# Nanobody swaps against a Lachnospiraceae multidrug transporter

The target is a multidrug transporter from Lachnospiraceae, possibly a single domain of it.

Target sequence: MDIRKQDWKLFREKVPEWQELYMEKLLKQYIALLSDESSYASKRFWKLDEKIKKDKRTPGVQLQLDKSEMEIDTAHLIMDGAITLDDLSDFSKEFQDTVNSLIERFN

Starting nanobody, numbered sequentially along the chain: QVQLVESGGGSVQAGGSLRLSCAASGSTSSIAAMGWFRQAPGKEREGVAALSTYNGDTYYADSVKGRFTVSLDNAKNTVYLQMNSLKPEDTALYYCAALKAFTYPNINPENYDYWGQGTQVTVSA

This is the structural model for those sequences.
Amino acid sequence: MDIRKQDWKLFREKVPEWQELYMEKLLKQYIALLSDESSYASKRFWKLDEKIKKDKRTPGVQLQLDKSEMEIDTAHLIMDGAITLDDLSDFSKEFQDTVNSLIERFN
Amino acid sequence: QVQLVESGGGSVQAGGSLRLSCAASGSTSSIAAMGWFRQAPGKEREGVAALSTYNGDTYYADSVKGRFTVSLDNAKNTVYLQMNSLKPEDTALYYCAALKAFTYPNINPENYDYWGQGTQVTVSA
């Protein structure tokens, strides 16, 4: 039995849930951005455009689903604030340690 | 729980056309990508075409690009594979597959969680 295969199956099960919750958080950010009347309407409009374009390129919104990138994608999900280390509790210790190590290197 | 049922397979002569359908049922609102795969006798299963259901982006294997078209009818939760200019090399059991993660379209079978039983396509010379 391959522990990494089990982690990959779990990743594929969890990611849709993580993405839905993250996009809810992003929607709240967009509402706040658009509601900031201290900024001109045109600036808010184009800032939203830029933000959506950037957010679409994050794993919390859509990702290149690839087993070899699983730990890196998870590290980015944590760094982007989509999930926390506590969300990894059902993954293997090896997976959690690798993701922790990646987060430390990316900071 | 997602169930996938393929239809539209059959026998056709080289140069002909077929249209495969894959009807999804169950928890279909959670499907974010659907794809077509095929397996010929004695060969490994390979990806043919895929579509991201949320934005319509598509991806095709090089061997079918320009001849096959994948499309989606959201109202019916049905994905189609229009196969034109068929060749004997296209002979295979064709499978529909689905996954829930929001992903760029991909044809890697390891990414797909839900699979149909397959429909046979036979292209005679």

All structures here are computed models, and the binding effects estimated from them have not been tested in the lab.

## Round 1: Y104E

Y104, in the binder's CDR3 loop, rests against target Q62, L63 and Q64, and its backbone hydrogen-bonds to that of L63. With glutamate in its place, predicted binding is much weaker.

The variant has no reliable modelled position on the target. A short, charged side chain is probably a poor substitute for a ring spanning three residues. The starting design remains the running best.

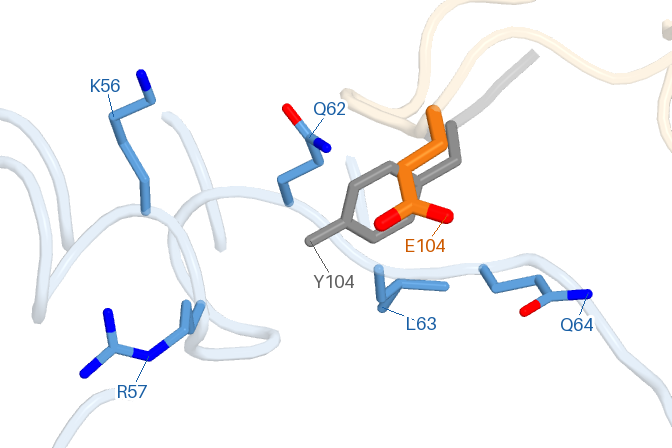
Y104E near target Q62, L63 and Q64, with the old side chain in gray, the new one in orange and target residues in blue. Here and below, any dashes link polar atoms that lie close in one sampled model; the text counts only contacts that most of the models share.

## Round 2: L99N, F102Y and N111L

In CDR3, L99 and N111 both touch target L65, and N111 also hydrogen-bonds to its backbone. Binder F102 sits against target Q19, M23 and Q62, while its backbone bonds to Q19 and L63. The variant with all three swaps is expected to be a far weaker binder.

Its placement is too uncertain to give contacts, and the loss cannot be assigned to any one swap.

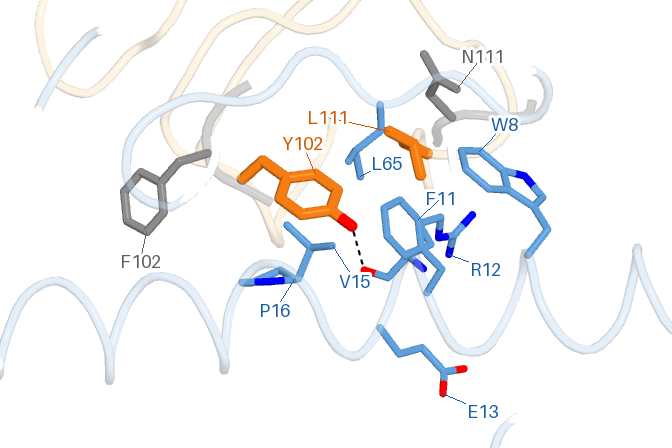
F102Y and N111L, with target residues including W8, R12, V15, P16 and L65.

## Round 3: A101E

A101 in CDR3 lies against V15 and P16 on a target helix. Swapping it for glutamate makes predicted binding much weaker.

No dependable complex emerges. A larger, charged group plausibly fits badly against these two nonpolar residues.

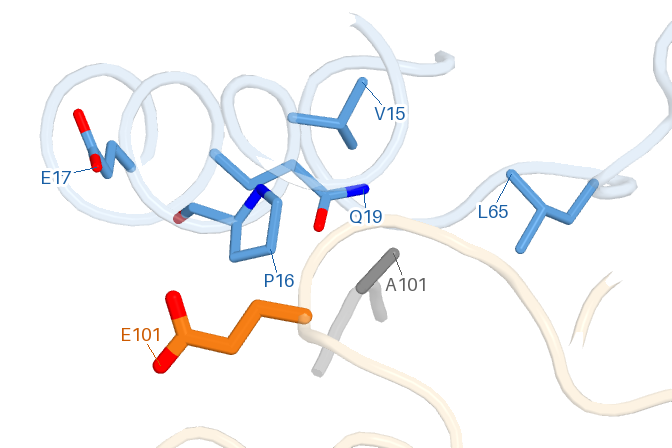
A101E laid onto the earlier design's pose, near target V15, P16 and Q19.

## Round 4: T103V

Binder T103 hydrogen-bonds to the target backbone at L63 and L65. Valine has nearly the same shape, with a methyl in place of the hydroxyl. Predicted binding is stronger, and this variant becomes the running best.

V103 gives up those bonds and nestles against target L65. Nonpolar contact with the leucine appears to be worth more here than the hydroxyl's bonds.

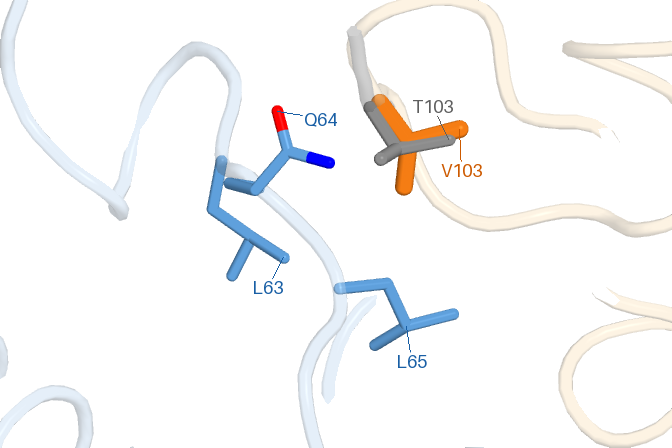
T103V beside target L63, Q64 and L65.

## Round 5: N106Q

N106 in CDR3 has no consistent contact with the target. Lengthening it to glutamine gives what is expected to be a weaker binder, so the swap is not kept.

Q106 only grazes target Q64 and L65. It may add flexibility without gaining a firm hold in this design, though the contacts do not clearly explain the loss.

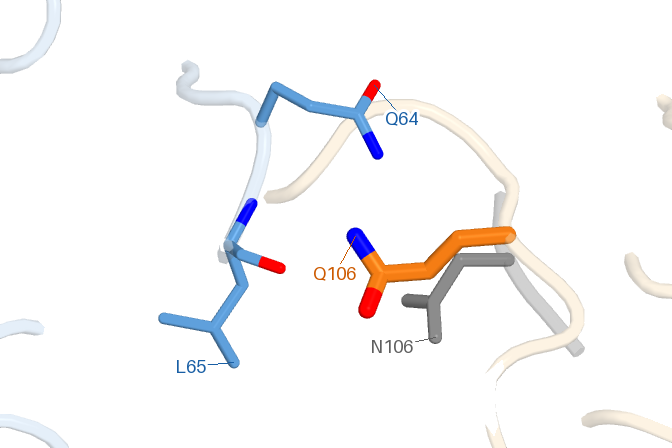
N106Q near target Q64 and L65.

## Round 6: Y104G

Glycine removes the binder ring that covers target Q62, L63 and Q64, leaving only the backbone that pairs with L63. Predicted binding is far weaker than for the running best.

The variant cannot be placed with confidence. Lost packing is a likely cause, and glycine may also loosen the paired stretch of backbone.

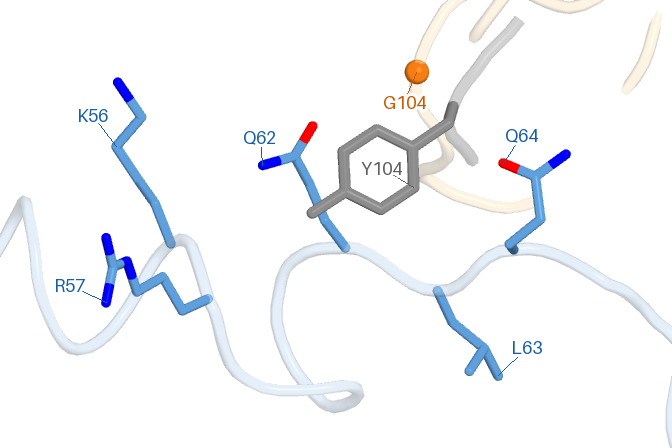
Y104G with target K56, R57, Q62, L63 and Q64.

## Round 7: S52N, N55G and N111A

In the binder's CDR2 loop, S52 makes no lasting target contact and N55 just brushes target Q62. Binder N111 touches target L65 and bonds to its backbone. Together the swaps make predicted binding stronger, and all three join T103V in the running best.

N52 now brushes Q62, G55 has no regular contact, and A111 still lies against L65 without the hydrogen bond. Elsewhere, binder L99 gains packing with target L65, binder N106 bonds to the backbone of target Q64, and the backbone of binder E110 bonds to target W8. CDR3 may be seating better, but no single swap can be credited.

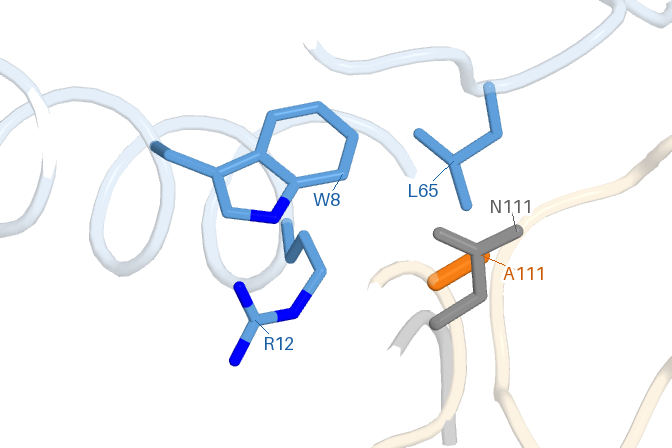
N111A with target W8, R12 and L65.

## Round 8: Y54L, F102L and N106L

Binder Y54 hydrogen-bonds to target Q62, and binder N106 to the backbone of target Q64. Binder F102 meets target Q19, M23 and Q62. With leucine at all three positions, the design is expected to be a much weaker binder.

The model settles on no trustworthy arrangement. Leucine offers neither side-chain hydrogen bonds nor a flat ring, and either lack could matter.

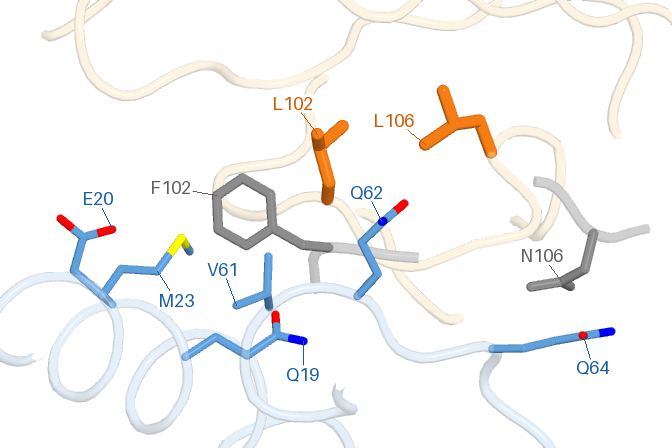
F102L and N106L among target Q19, M23, V61, Q62 and Q64.

## Round 9: F102I, N106H and D113E

These swaps change the binder's F102 ring beside target M23, its N106 bond to target Q64, and D113, which forms a salt bridge with target R12. Predicted binding comes out much weaker.

I102 keeps the old contacts and adds target V61, while H106 keeps the Q64 bond and packs there too. E113, however, only skims target R12 and E13. Binder E110 gains a backbone bond to R12 but loses a salt bridge to target K67. The lost charge pairs may outweigh the added contacts, although the swaps are not separated.

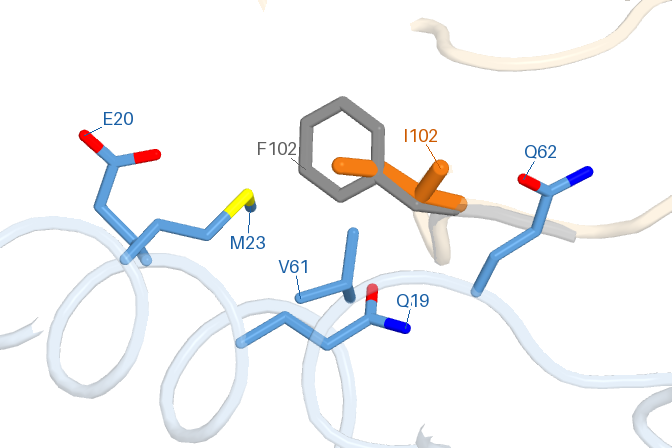
F102I with target Q19, M23, V61 and Q62.

## Round 10: A101N

In the running best, A101 touches target P16. Asparagine here is expected to make a far weaker binder.

There is no credible modelled complex to inspect. Since asparagine is neutral, the similar result with glutamate suggests that size or polarity matters beyond charge alone.

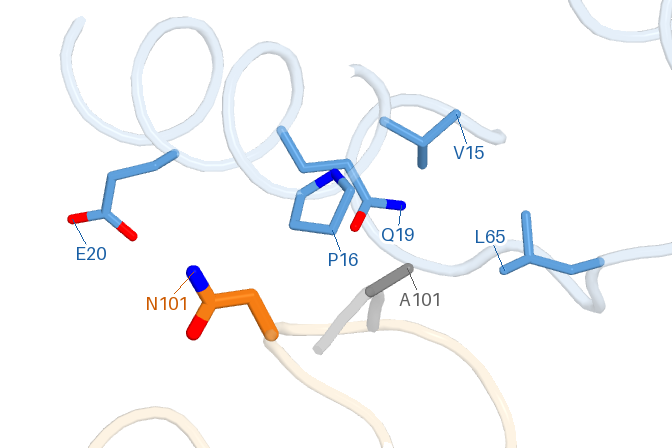
A101N near target V15, P16, Q19 and L65.

## Round 11: N106Q

The swap from round 5 is made on a design whose N106 bonds to the backbone of target Q64. Predicted binding is stronger, and Q106 enters the running best.

Q106 lies along target Q64 and L65 and bonds to the L65 backbone, as binder N108 now does too. Some packing disappears: binder L99 with target L65, binder A101 with target P16, and binder Y104 with target Q64. Only the round 7 swaps distinguish this background from that of round 5, so they probably position the loop where glutamine's extra reach is useful.

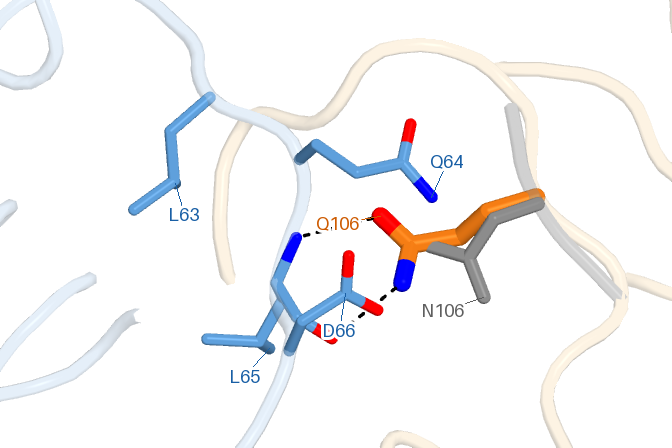
N106Q beside target L63, Q64, L65 and D66.

## Round 12: Y104D

Binder Y104 now covers target Q62 and L63 and still pairs with the L63 backbone. Aspartate leaves predicted binding much weaker.

D104 keeps the backbone pairing and Q62 contact and adds a hydrogen bond to Q62, but its packing with L63 is gone. Binder A101 also parts from target V15, and binder F102 from Q62. The new bond apparently cannot make up for the ring's broad surface.

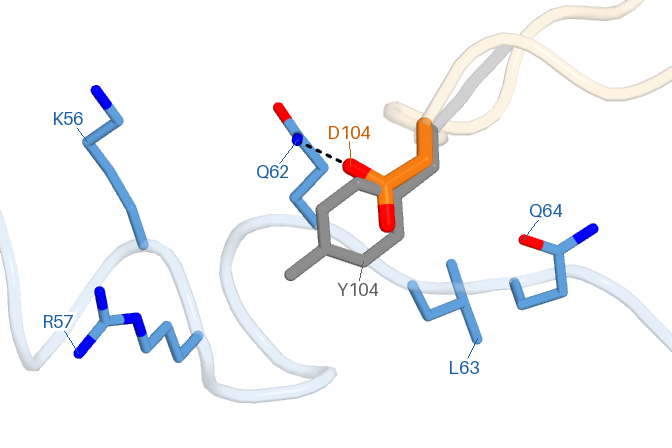
Y104D with target K56, R57, Q62, L63 and Q64.

## Round 13: N52H

N52 in CDR2 makes only glancing contact with target Q62. The histidine variant is expected to be a much weaker binder.

H52 touches Q62 just as lightly, but binder Y54 loses its bond to Q62 and binder F102 its packing there. Binder N108 also loses its bond to target L65, though binder A101 regains target P16. The bulkier ring seems to act indirectly, by unsettling its neighbours.

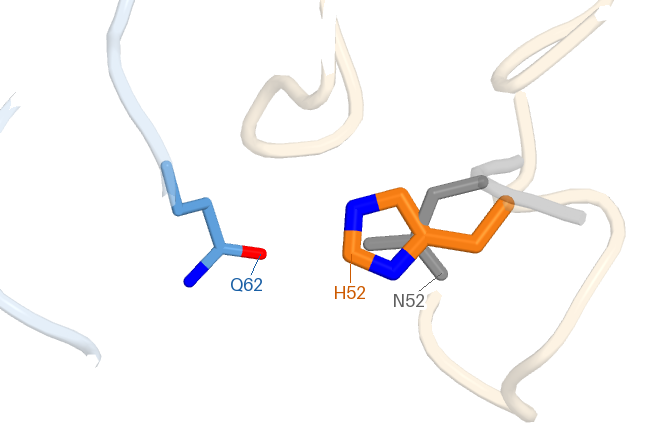
N52H near target Q62.

## Round 14: Y104L

Leucine puts a branched, nonpolar side chain where the binder's tyrosine meets target Q62 and L63. Predicted binding is weaker, and tyrosine stays.

L104 holds the Q62 contact and backbone pairing but no longer packs against L63, while binder A101 picks up target P16. The setback is smaller than with glutamate, glycine or aspartate, suggesting that nonpolar bulk does part of the ring's job.

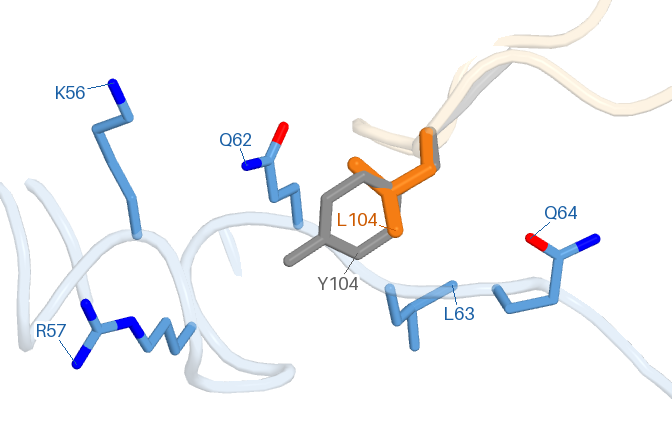
Y104L with target K56, R57, Q62, L63 and Q64.

## Round 15: Y54K

Y54 in CDR2 hydrogen-bonds to target Q62. With lysine there, the nanobody is expected to be a far weaker binder.

Its position on the target is unresolved. Lysine can donate hydrogen bonds, but its flexible, charged chain probably cannot present one as the rigid tyrosine does.

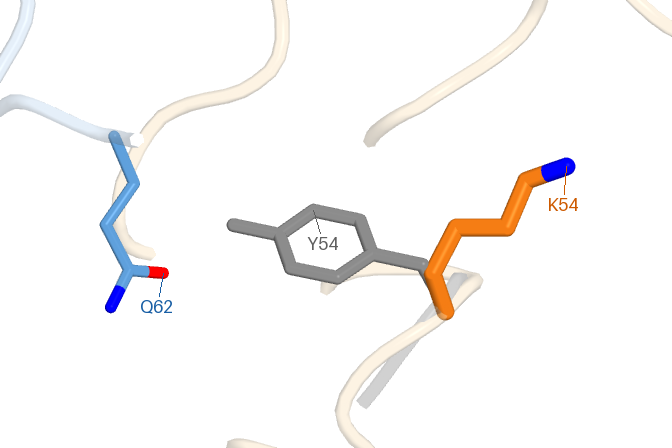
Y54K laid onto the earlier design's pose, near target Q62.

## Round 16: F102N, Y104K and Q106N

Binder F102 contacts target Q19, M23 and Q62, while binder Y104 and Q106 between them cover target Q62 through L65. After the three swaps, predicted binding is much weaker.

The backbone bonds at 102 and 104 survive, and N102 adds a bond to the target V61 backbone but leaves M23. K104 makes no packing contact, and N106 bonds to Q64 instead of L65. Binder N108 loses its L65 bond, and binder A101 regains target P16. Backbone pairing seems insufficient without the surrounding packing, though each swap's share is unknown.

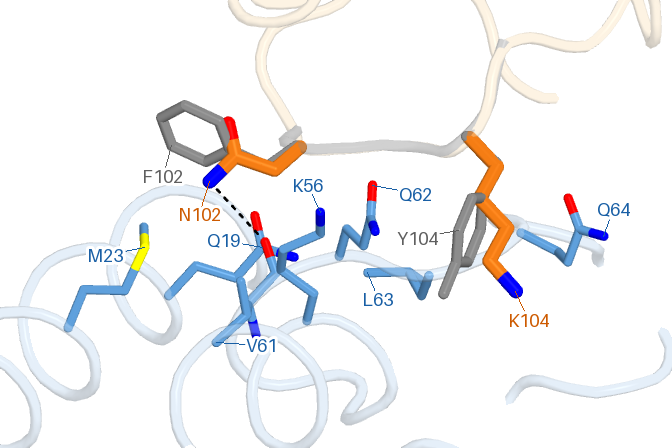
F102N and Y104K among target Q19, M23, V61, Q62 and L63.

## Round 17: F102L, V103M and A111Q

Binder V103 and A111 both lean on target L65, and binder F102 on target Q19, M23 and Q62. This combination is expected to be a much weaker binder and is dropped.

The modelled complex is too doubtful to interpret. Longer side chains may crowd L65, or losing the ring may be responsible.

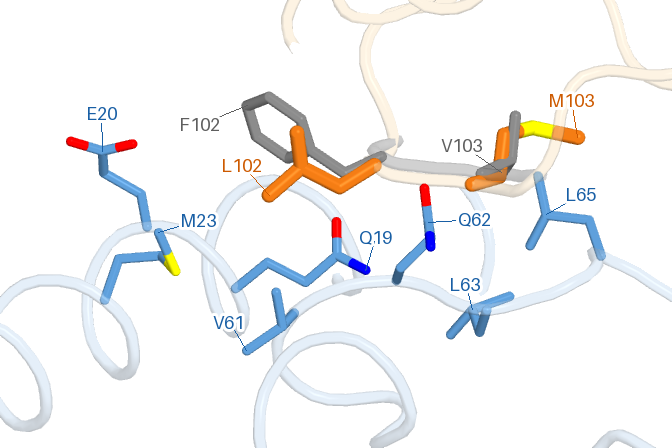
F102L and V103M with target Q19, M23, Q62, L63 and L65.

## The overall best design

The best design comes from round 11 and carries S52N, N55G, T103V, N106Q and N111A. Its predicted binding is much stronger than that of the starting nanobody, and its interface is modelled with confidence.

Final sequence: QVQLVESGGGSVQAGGSLRLSCAASGSTSSIAAMGWFRQAPGKEREGVAALNTYGGDTYYADSVKGRFTVSLDNAKNTVYLQMNSLKPEDTALYYCAALKAFVYPQINPEAYDYWGQGTQVTVSA

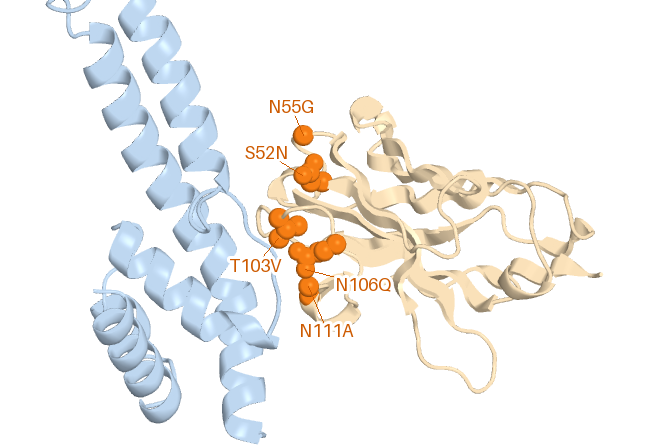
The whole final complex, with the target in pale blue, the binder in pale orange and side chains that differ from the start as orange spheres.

## What this target wants from a binder

The predictions favor a CDR3 that follows the target loop from Q62 to D66, with binder positions 102 and 104 paired to the backbone of target L63. Tyrosine at 104 outperforms every replacement tried. Phenylalanine at 102, reaching target Q19 and M23, also looks worth keeping, although it is only ever changed alongside other residues.

Around target L65, the favored binder has compact nonpolar side chains: valine at 103 and alanine at 111, the latter supported only as part of a group. Binder Q106 and N108 supply amides that bond to the L65 backbone, but Q106 helps only in the design that already has S52N, N55G and N111A.

On the target's helical side, the favored binder keeps a small A101 against target V15, K100 against target P16, the E110 backbone bonded to target W8, and an acidic D113 paired with target R12. In CDR2, it keeps Y54 bonded to target Q62.

The predictions argue against acidic residues or glycine at binder position 104, larger polar residues at 101, lysine at 54 and histidine at 52. They also disfavor trading aromatic packing for an extra hydrogen bond.